Nanobody variants against a sigma-70 region 4 protein

The target was an RNA polymerase sigma-70 region 4 domain-containing protein from Bacillota. Its site was a mostly helical surface, with aromatic and aliphatic side chains set among charged ones. All the structures and binding outcomes below were computed, and none was measured.

Target sequence: MKNILYDGYLGPRLPREVQLKRVQRVMQEELTPLQRETLIAFYFQEQTLTQIAADRGVNKSTVCRTLKRAEAKLRRYLKY

Starting nanobody: QVQLQESGGGLVQPGGSLRLSCAASGFSLDGYSMSWVRQAPGEGREWVSYIDGIDDEKYYADSVKGRFTIARDNVKNTLYLLMDSLKSDDTAVYYCARGLFNLPPYLGYAGLAVWGQGTQVTVSS

Here is the predicted structure of the unmutated complex.
């Protein structure tokens, strides 16, 4: 069976506007401030994991863990 | 600018092997989950493989398990797809992709991805 995520067969795609509104809602309402700041630094400001860790005085693994937790929340709210 | 450039495609006989490369520029692959996706003529896109950006856990479509291997080299900032035991059904344009927020394409939601231009793989006798 072909995986059809991109074609919408088993999981129809939300319109881009809806995807962005849900991301915005999760950013505002579901993430801790640290999770939000980490997503912003990594995805919107395009900082590396190493740079984020250095700026915060923590190990890279700490940043990775925060990012994975934020991503898990997004996955729950971006399903159709 | 965030860009992905695939290479390494070509014409190969059934049973042959190829290694595809995806050079990333404008961002570090470290921390970003990546996918290979393919599109055969006249068909929709099919997810092929996914590698998690943090722990390098790897996932494959059933159609390629045991034959294809995804790999990442953060030093070269390059994603690879090692393809063995190629079949005519593997003929397609192959793309690498970075999804928004590392969302895996095999969960029932897709959308916001950065794509490469693709590299053609043709398997014929």
């Amino acid at each position: 069976m072909k995986n059809i995520l991109y074609d919408g067969y088993l999981g129809p795609r939300l319109p881009r506007e809806v995807q962005l509104k849900r991301v915005q809602r999760v950013m505002q309402e579901e993430l801790t401030p640290l999770q939000r700041e980490t997503l912003i630094a990594f995805y919107f400001q395009e900082q590396t994991l190493t740079q984020i860790a250095a700026d915060r005085g923590v190990n890279k693994s700490t940043v990775c863990r925060t990012l994975k937790r934020a991503e898990a929340k997004l996955r729950r709210y971006l399903k159709y | 600018q965030v860009q992905l450039q695939e290479s390494g495609g070509g014409l190969v006989q059934p049973g042959g092997s190829l290694r595809l490369s995806c050079a990333a520029s404008g961002f570090s692959l470290d921390g970003y989950s990546m996918s290979w996706v393919r599109q055969a003529p006249g068909e929709g896109r099919e997810w092929v493989s996914y590698i998690d950006g943090i722990d390098d856990e790897k996932y494959y479509a059933d159609s390629v398990k045991g034959r294809f291997t995804i790999a990442r080299d953060n030093v070269k900032n390059t994603l690879y797809l090692l393809m063995d035991s190629l079949k005519s059904d593997d003929t397609a344009v192959y793309y690498c992709a970075r999804g928004l927020f590392n969302l895996p394409p095999y969960l029932g939601y897709a959308g916001l991805a950065v794509w490469g231009q693709g590299t053609q793989v043709t398997v014929s006798s």

Residues are numbered sequentially along each chain, without an antibody scheme. At the start, Phe101 in the binder's third binding loop, CDR3, sat among target Val23, Tyr43, Phe44 and Leu74, while aspartates in CDR1 and CDR2 paired with target Lys60 and Lys68. Each round ranked a variant against the parent, the best design up to that point.

In round 1, the prediction was that with G26H/G31A/L103I the nanobody would bind worse, so the parent stayed. The two CDR1 glycines had only grazed the target, while CDR3 Leu103 lay against target Arg75 and Leu78. The variant could not be placed reliably, leaving lost glycine flexibility and isoleucine's different branching as possible causes.

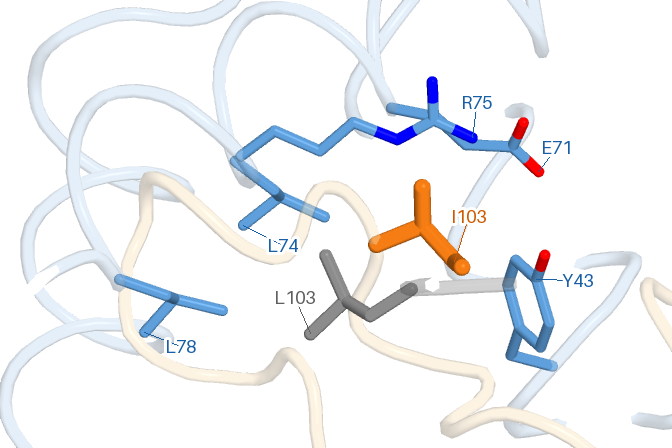
L103I overlaid on the parent's pose, with the old side chain gray, the new one orange, and target residues including Arg75 and Leu78 blue. Only one of the repeated predictions is pictured each time, with dashes for its possible hydrogen bonds; the text goes by what most predictions agree on, which may be fewer bonds.

According to the prediction, the G31L/Y106L variant of round 2 bound worse than the parent, and it was dropped. Binder Gly31 had brushed target Phe42 and Leu49, and CDR3 Tyr106 had just reached target Leu5. Such light contacts did not explain the loss, and the new arrangement was uncertain.

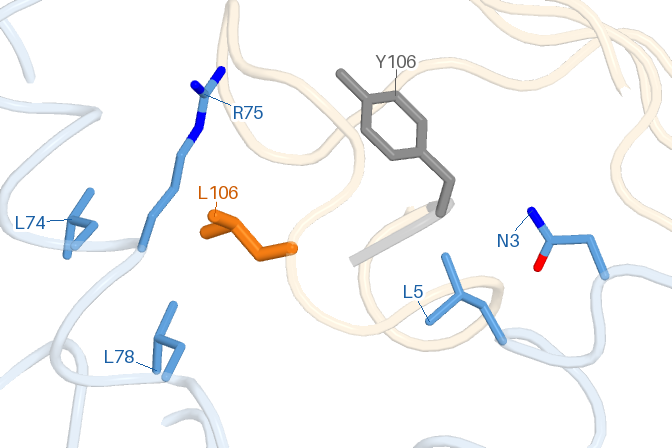
Y106L overlaid on the parent's pose, with target Asn3 and Leu5.

Carrying S35W/L112N, the round 3 binder was impaired in modelled binding and was set aside. CDR1 Ser35 had no lasting target contact, whereas CDR3 Leu112 rested on target Arg16. No dependable complex emerged, but asparagine may suit arginine's hydrocarbon stem poorly, or tryptophan may have crowded the nanobody itself.

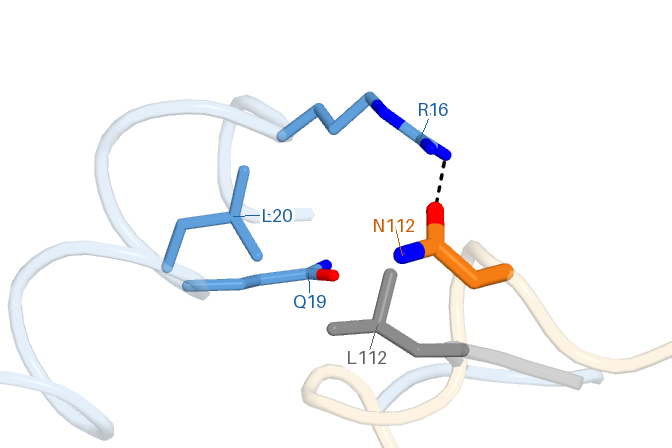
L112N with target Arg16, Gln19 and Leu20.

With G31I/P105Y made in round 4, the nanobody was expected to bind worse, and the parent remained. Binder Gly31 had made only marginal contacts, and CDR3 Pro105 none that persisted. The variant's placement was unresolved, though replacing glycine and proline could have altered both loops' shapes.

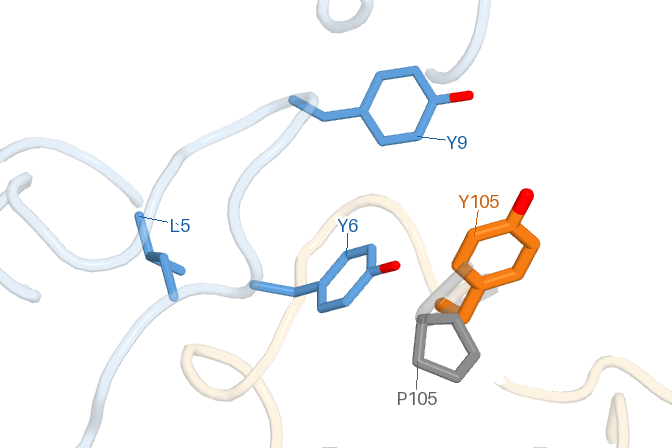
P105Y with target Leu5, Tyr6 and Tyr9.

The prediction for round 5 put Y32L/L103I below the parent, so neither substitution was kept. CDR1 Tyr32 had leaned on target Phe42 and Tyr43 and hydrogen-bonded to the Phe42 backbone, a bond leucine's side chain cannot make. With binder Leu103 also changed and no trustworthy pose, the blame could not be divided.

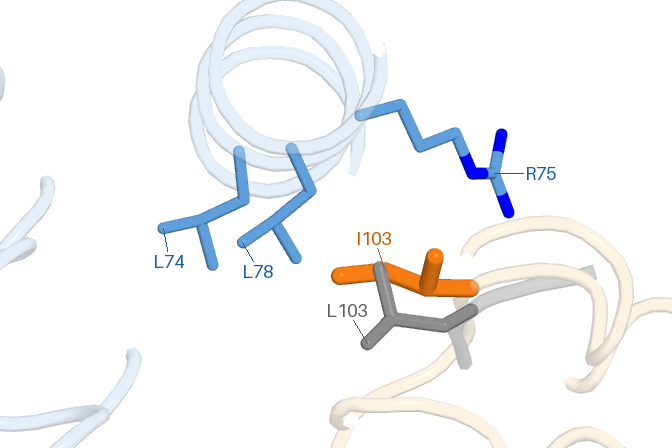
L103I with target Leu74, Arg75 and Leu78.

Carrying I54L/N102G, the round 6 binder improved in predicted binding and became the parent. CDR2 Leu54 kept isoleucine's contacts with target Cys64 and Lys68 and added Leu67. CDR3 Gly102 gave up asparagine's side-chain hydrogen bonds to target Tyr43 and Glu71 but retained backbone bonds to Tyr43 and Arg75. The pose shifted, and binder Tyr50 and Asp52 engaged target Arg75, although Asp52 also approached the like-charged target Glu71. Glycine may have let the loop settle differently, but neither substitution was tested alone.

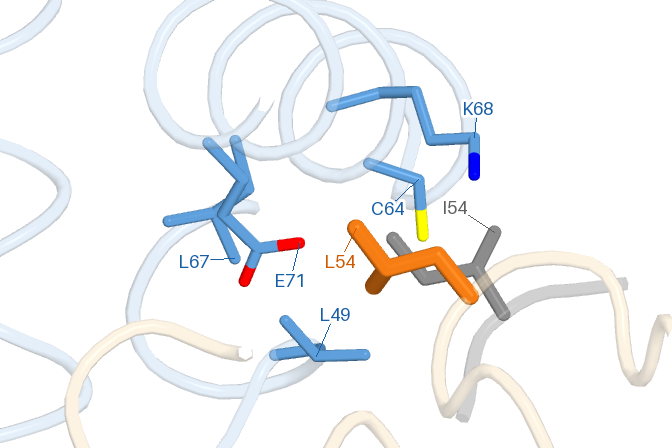
I54L with target Cys64, Leu67 and Lys68.

With Y32D/G102Y in round 7, the nanobody was predicted to bind far worse, and the parent stood. The new contacts could not be established. Aspartate lacks the ring that binder Tyr32 laid on target Phe42 and Tyr43, and a bulky residue at binder position 102 could disrupt the backbone bonds there.

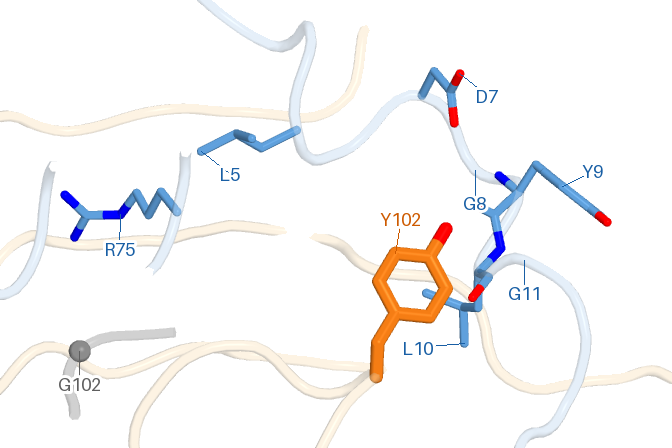
G102Y overlaid on the parent's pose, with target Tyr9, Leu10 and Arg75.

As modelled, round 8's L54D/G102I/Y106R bound far worse than the parent and was discarded. It put charges where binder Leu54 had met target Cys64, Leu67 and Lys68, and where binder Tyr106 now rested on target Leu5. Lost nonpolar contact or crowding at binder position 102 was plausible, but no reliable structure showed either.

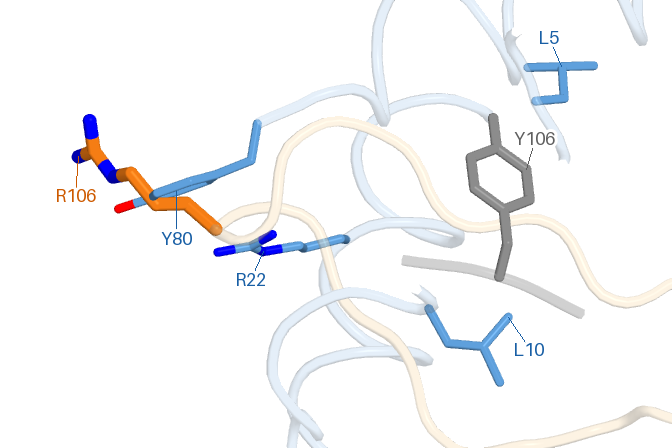
Y106R overlaid on the parent's pose, with target Leu5, Leu10, Arg22 and Tyr80.

Bearing Y59I/F101S, the round 9 binder was severely impaired in predicted binding and went no further. CDR2 Tyr59 had only skimmed target Met1, but binder Phe101 had nestled among target Val23, Met27, Leu39, Tyr43, Phe44 and Leu74. Small, polar serine cannot fill such a hydrophobic pocket, making it the likelier cause, although it was not isolated and the pose was uncertain.

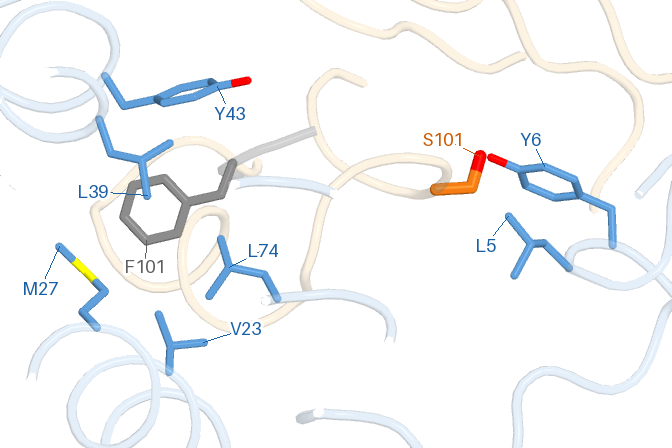
F101S overlaid on the parent's pose, with target Val23, Met27, Leu39, Tyr43 and Leu74.

Given G31L/G102S in round 10, the nanobody was expected to bind far worse, so both glycines stayed. Binder Gly31 had lain lightly beside target Phe42, Tyr43 and Leu49, while Gly102 bonded through its backbone. The variant had no clear placement; one or both positions may leave little room for a side chain.

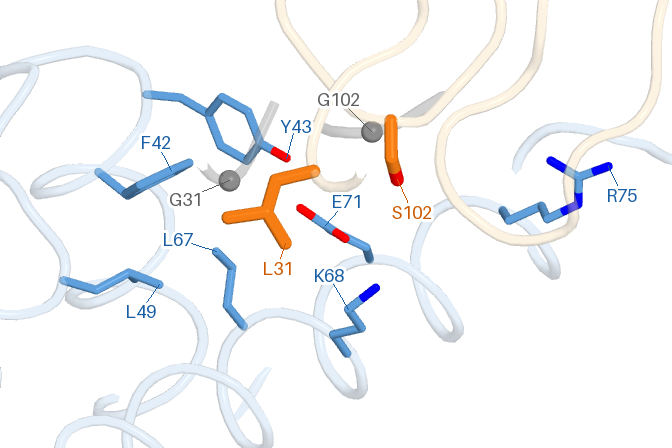
G31L/G102S with target Phe42, Tyr43, Leu49, Glu71 and Arg75.

According to the prediction, Y32A/G99L bound far better in round 11, and it became the parent. Binder Ala32 lost tyrosine's hydrogen bond and most of its packing, while CDR3 Leu99 hardly reached target Tyr43, like the glycine before it. These local contacts did not explain the gain. Elsewhere, binder Phe101 traded target Met27 and Leu39 for Leu20, binder Pro104 met target Arg75, and binder Tyr109 reached target Tyr80, suggesting a subtle reseating of CDR3.

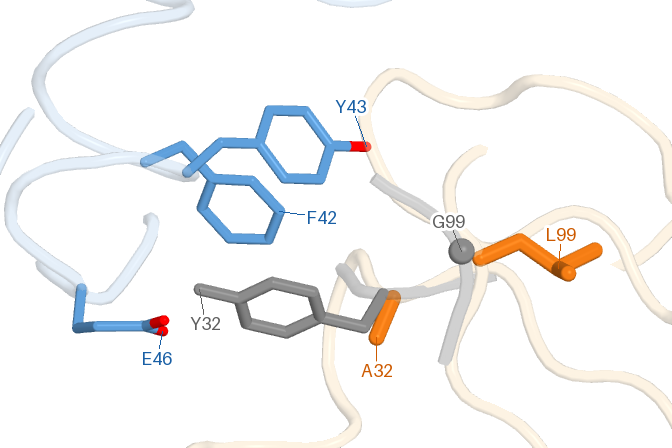
Y32A/G99L with target Phe42, Tyr43 and Glu46.

Carrying E57G/Y106S, the round 12 binder had weaker computed binding and was dropped. CDR2 position 57 held no steady contact either way. Binder Ser106 lost tyrosine's faint touch on target Leu10, while binder Leu107 gained target Lys79. These small changes offered no clear explanation.

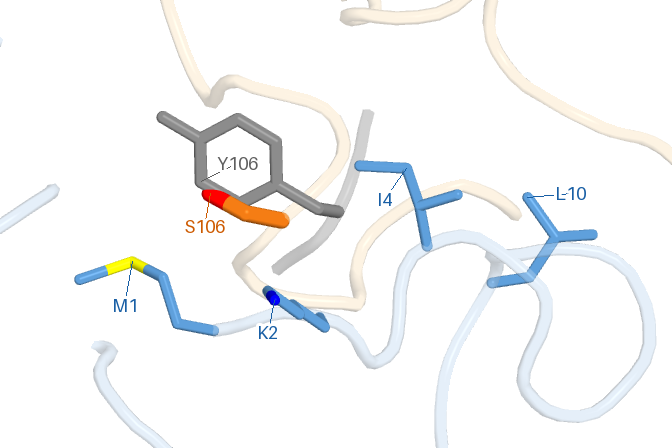
Y106S with target Met1, Lys2, Ile4 and Leu10.

With A32Y/L54Y in round 13, the nanobody was predicted to bind about equally well, and the parent was retained. Binder Tyr32 recovered its old contacts. Binder Tyr54 kept target Leu67 and Lys68, added Cys64 and hydrogen-bonded to Glu71, and the framework met the loop around target Tyr9. Losses may have offset these gains, as binder Phe101 left target Leu20 and binder Asp55 lost its packing against target Lys68.

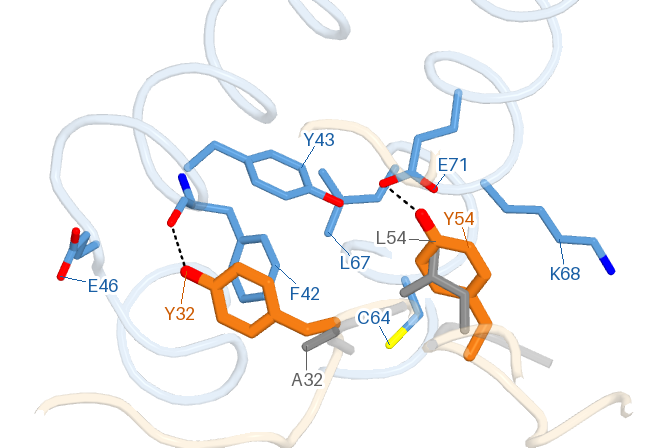
A32Y/L54Y with target Phe42, Tyr43, Cys64, Leu67, Lys68 and Glu71.

The prediction for round 14 had Y50E/P104K binding far worse than the parent, and it was rejected. CDR2 position 50 lacked a stable target contact before and after. Binder Pro104 had pressed against target Arg75, which lysine scarcely reached. Repulsion between the positive charges or lost proline rigidity could have contributed, as could an indirect effect of binder Glu50.

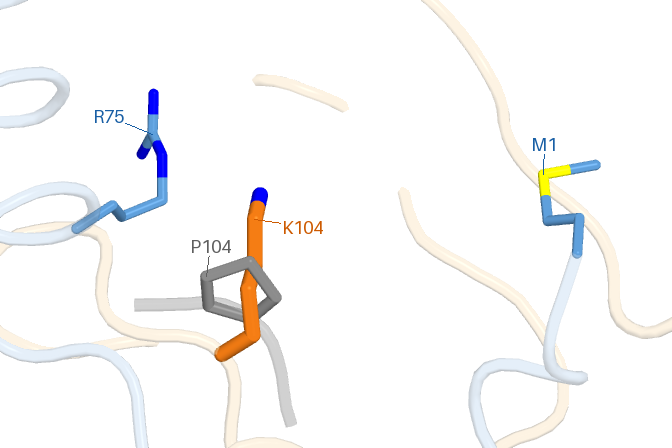
P104K with target Met1 and Arg75.

Bearing Y59T/Y109N, the round 15 binder was impaired in modelled binding and was not kept. Binder position 59 had no regular contact in either form. CDR3 Tyr109 had lain against target Gln19, Leu78 and Tyr80 and hydrogen-bonded to Arg22 and the Leu78 backbone. Asparagine, probably too short for that role, merely brushed Gln19. The nanobody shifted, and its Gly111 lost a backbone bond to target Gln19.

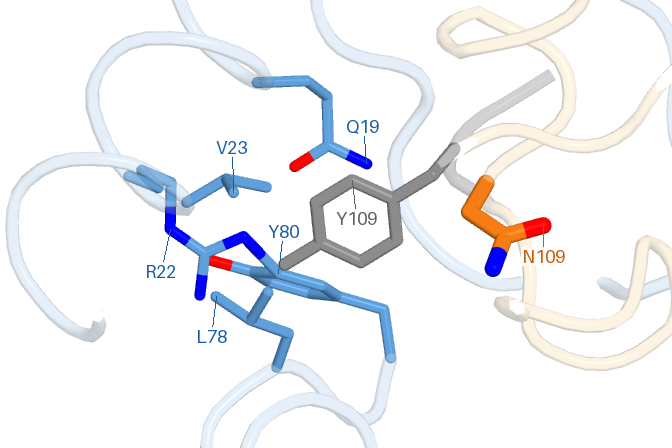
Y109N with target Gln19, Arg22, Leu78 and Tyr80.

With F27R/A32Y/D55T in round 16, the nanobody was expected to bind better, and all three substitutions were carried forward. CDR1 Arg27 formed a salt bridge with target Glu46, which phenylalanine had only grazed. Binder Tyr32 regained target Phe42 and Tyr43, CDR2 Thr55 stayed against target Lys68 without aspartate's salt bridge, and framework Arg45 met target Leu10. The new charge pair plausibly helped, but its share was not isolated.

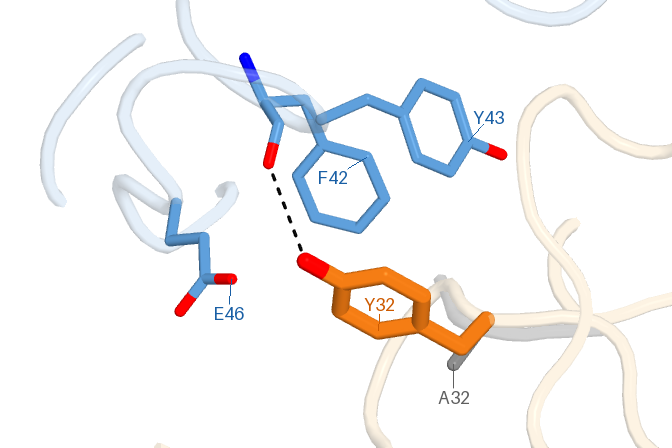
A32Y with target Phe42, Tyr43 and Glu46.

As computed, round 17's L100F/L103Q/G111W bound far worse, leaving the parent in place. In CDR3, Phe100 extended beyond target Tyr43 to Val23 and Phe44, while Gln103 hydrogen-bonded to target Arg75 but lost Leu74 and Leu78. Binder Trp111 replaced glycine's backbone bonds to target Arg16 and Gln19 with broad packing and a side-chain bond to Gln19. The pose moved, and binder Tyr50 lost its bond to target Arg75. Added bulk, lost hydrophobic contact or both may have spoiled the fit.

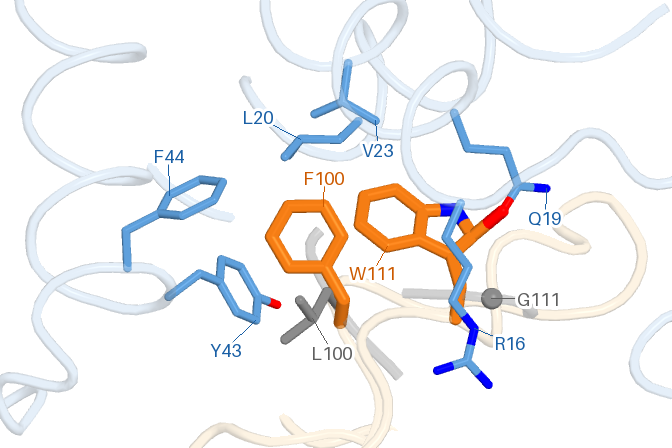
L100F/G111W with target Arg16, Gln19, Leu20, Val23, Tyr43 and Phe44.

The best design overall came from round 16. It differed from the start by F27R/I54L/D55T/G99L/N102G and was predicted to bind far better, with a confidently modelled interface.

Final nanobody: QVQLQESGGGLVQPGGSLRLSCAASGRSLDGYSMSWVRQAPGEGREWVSYIDGLTDEKYYADSVKGRFTIARDNVKNTLYLLMDSLKSDDTAVYYCARLLFGLPPYLGYAGLAVWGQGTQVTVSS

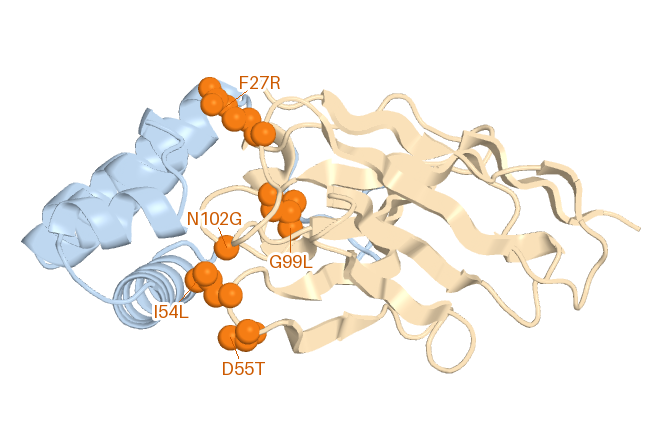
The final complex, with the target pale blue, the binder pale orange and side chains that differ from the start as orange spheres.

For this target, the predictions favor an interface carried by CDR3. That means an aromatic ring at binder position 101 for the pocket around target Val23, Tyr43 and Leu74, leucine at 103 and proline at 104 against target Arg75, and tyrosine at 109 to combine packing with hydrogen bonds. They also favor glycine at binder positions 102 and 111, where the backbone does the bonding. Leucine at binder position 99 accompanied a large gain despite making little contact.

Around that core, the favored design paired binder Arg27, Asp30 and Asp52 with target Glu46, Lys60 and Arg75, respectively, and set a hydrophobic residue at binder position 54 against target Leu67. Binder Tyr32 fitted well but was dispensable in the presence of Leu99. Since substitutions always came in groups, the cautions are inferences: avoid side chains at binder position 31, bulk at 102 or 111, a positive charge at 104, and polar, nonaromatic replacements at 101, 103 or 109.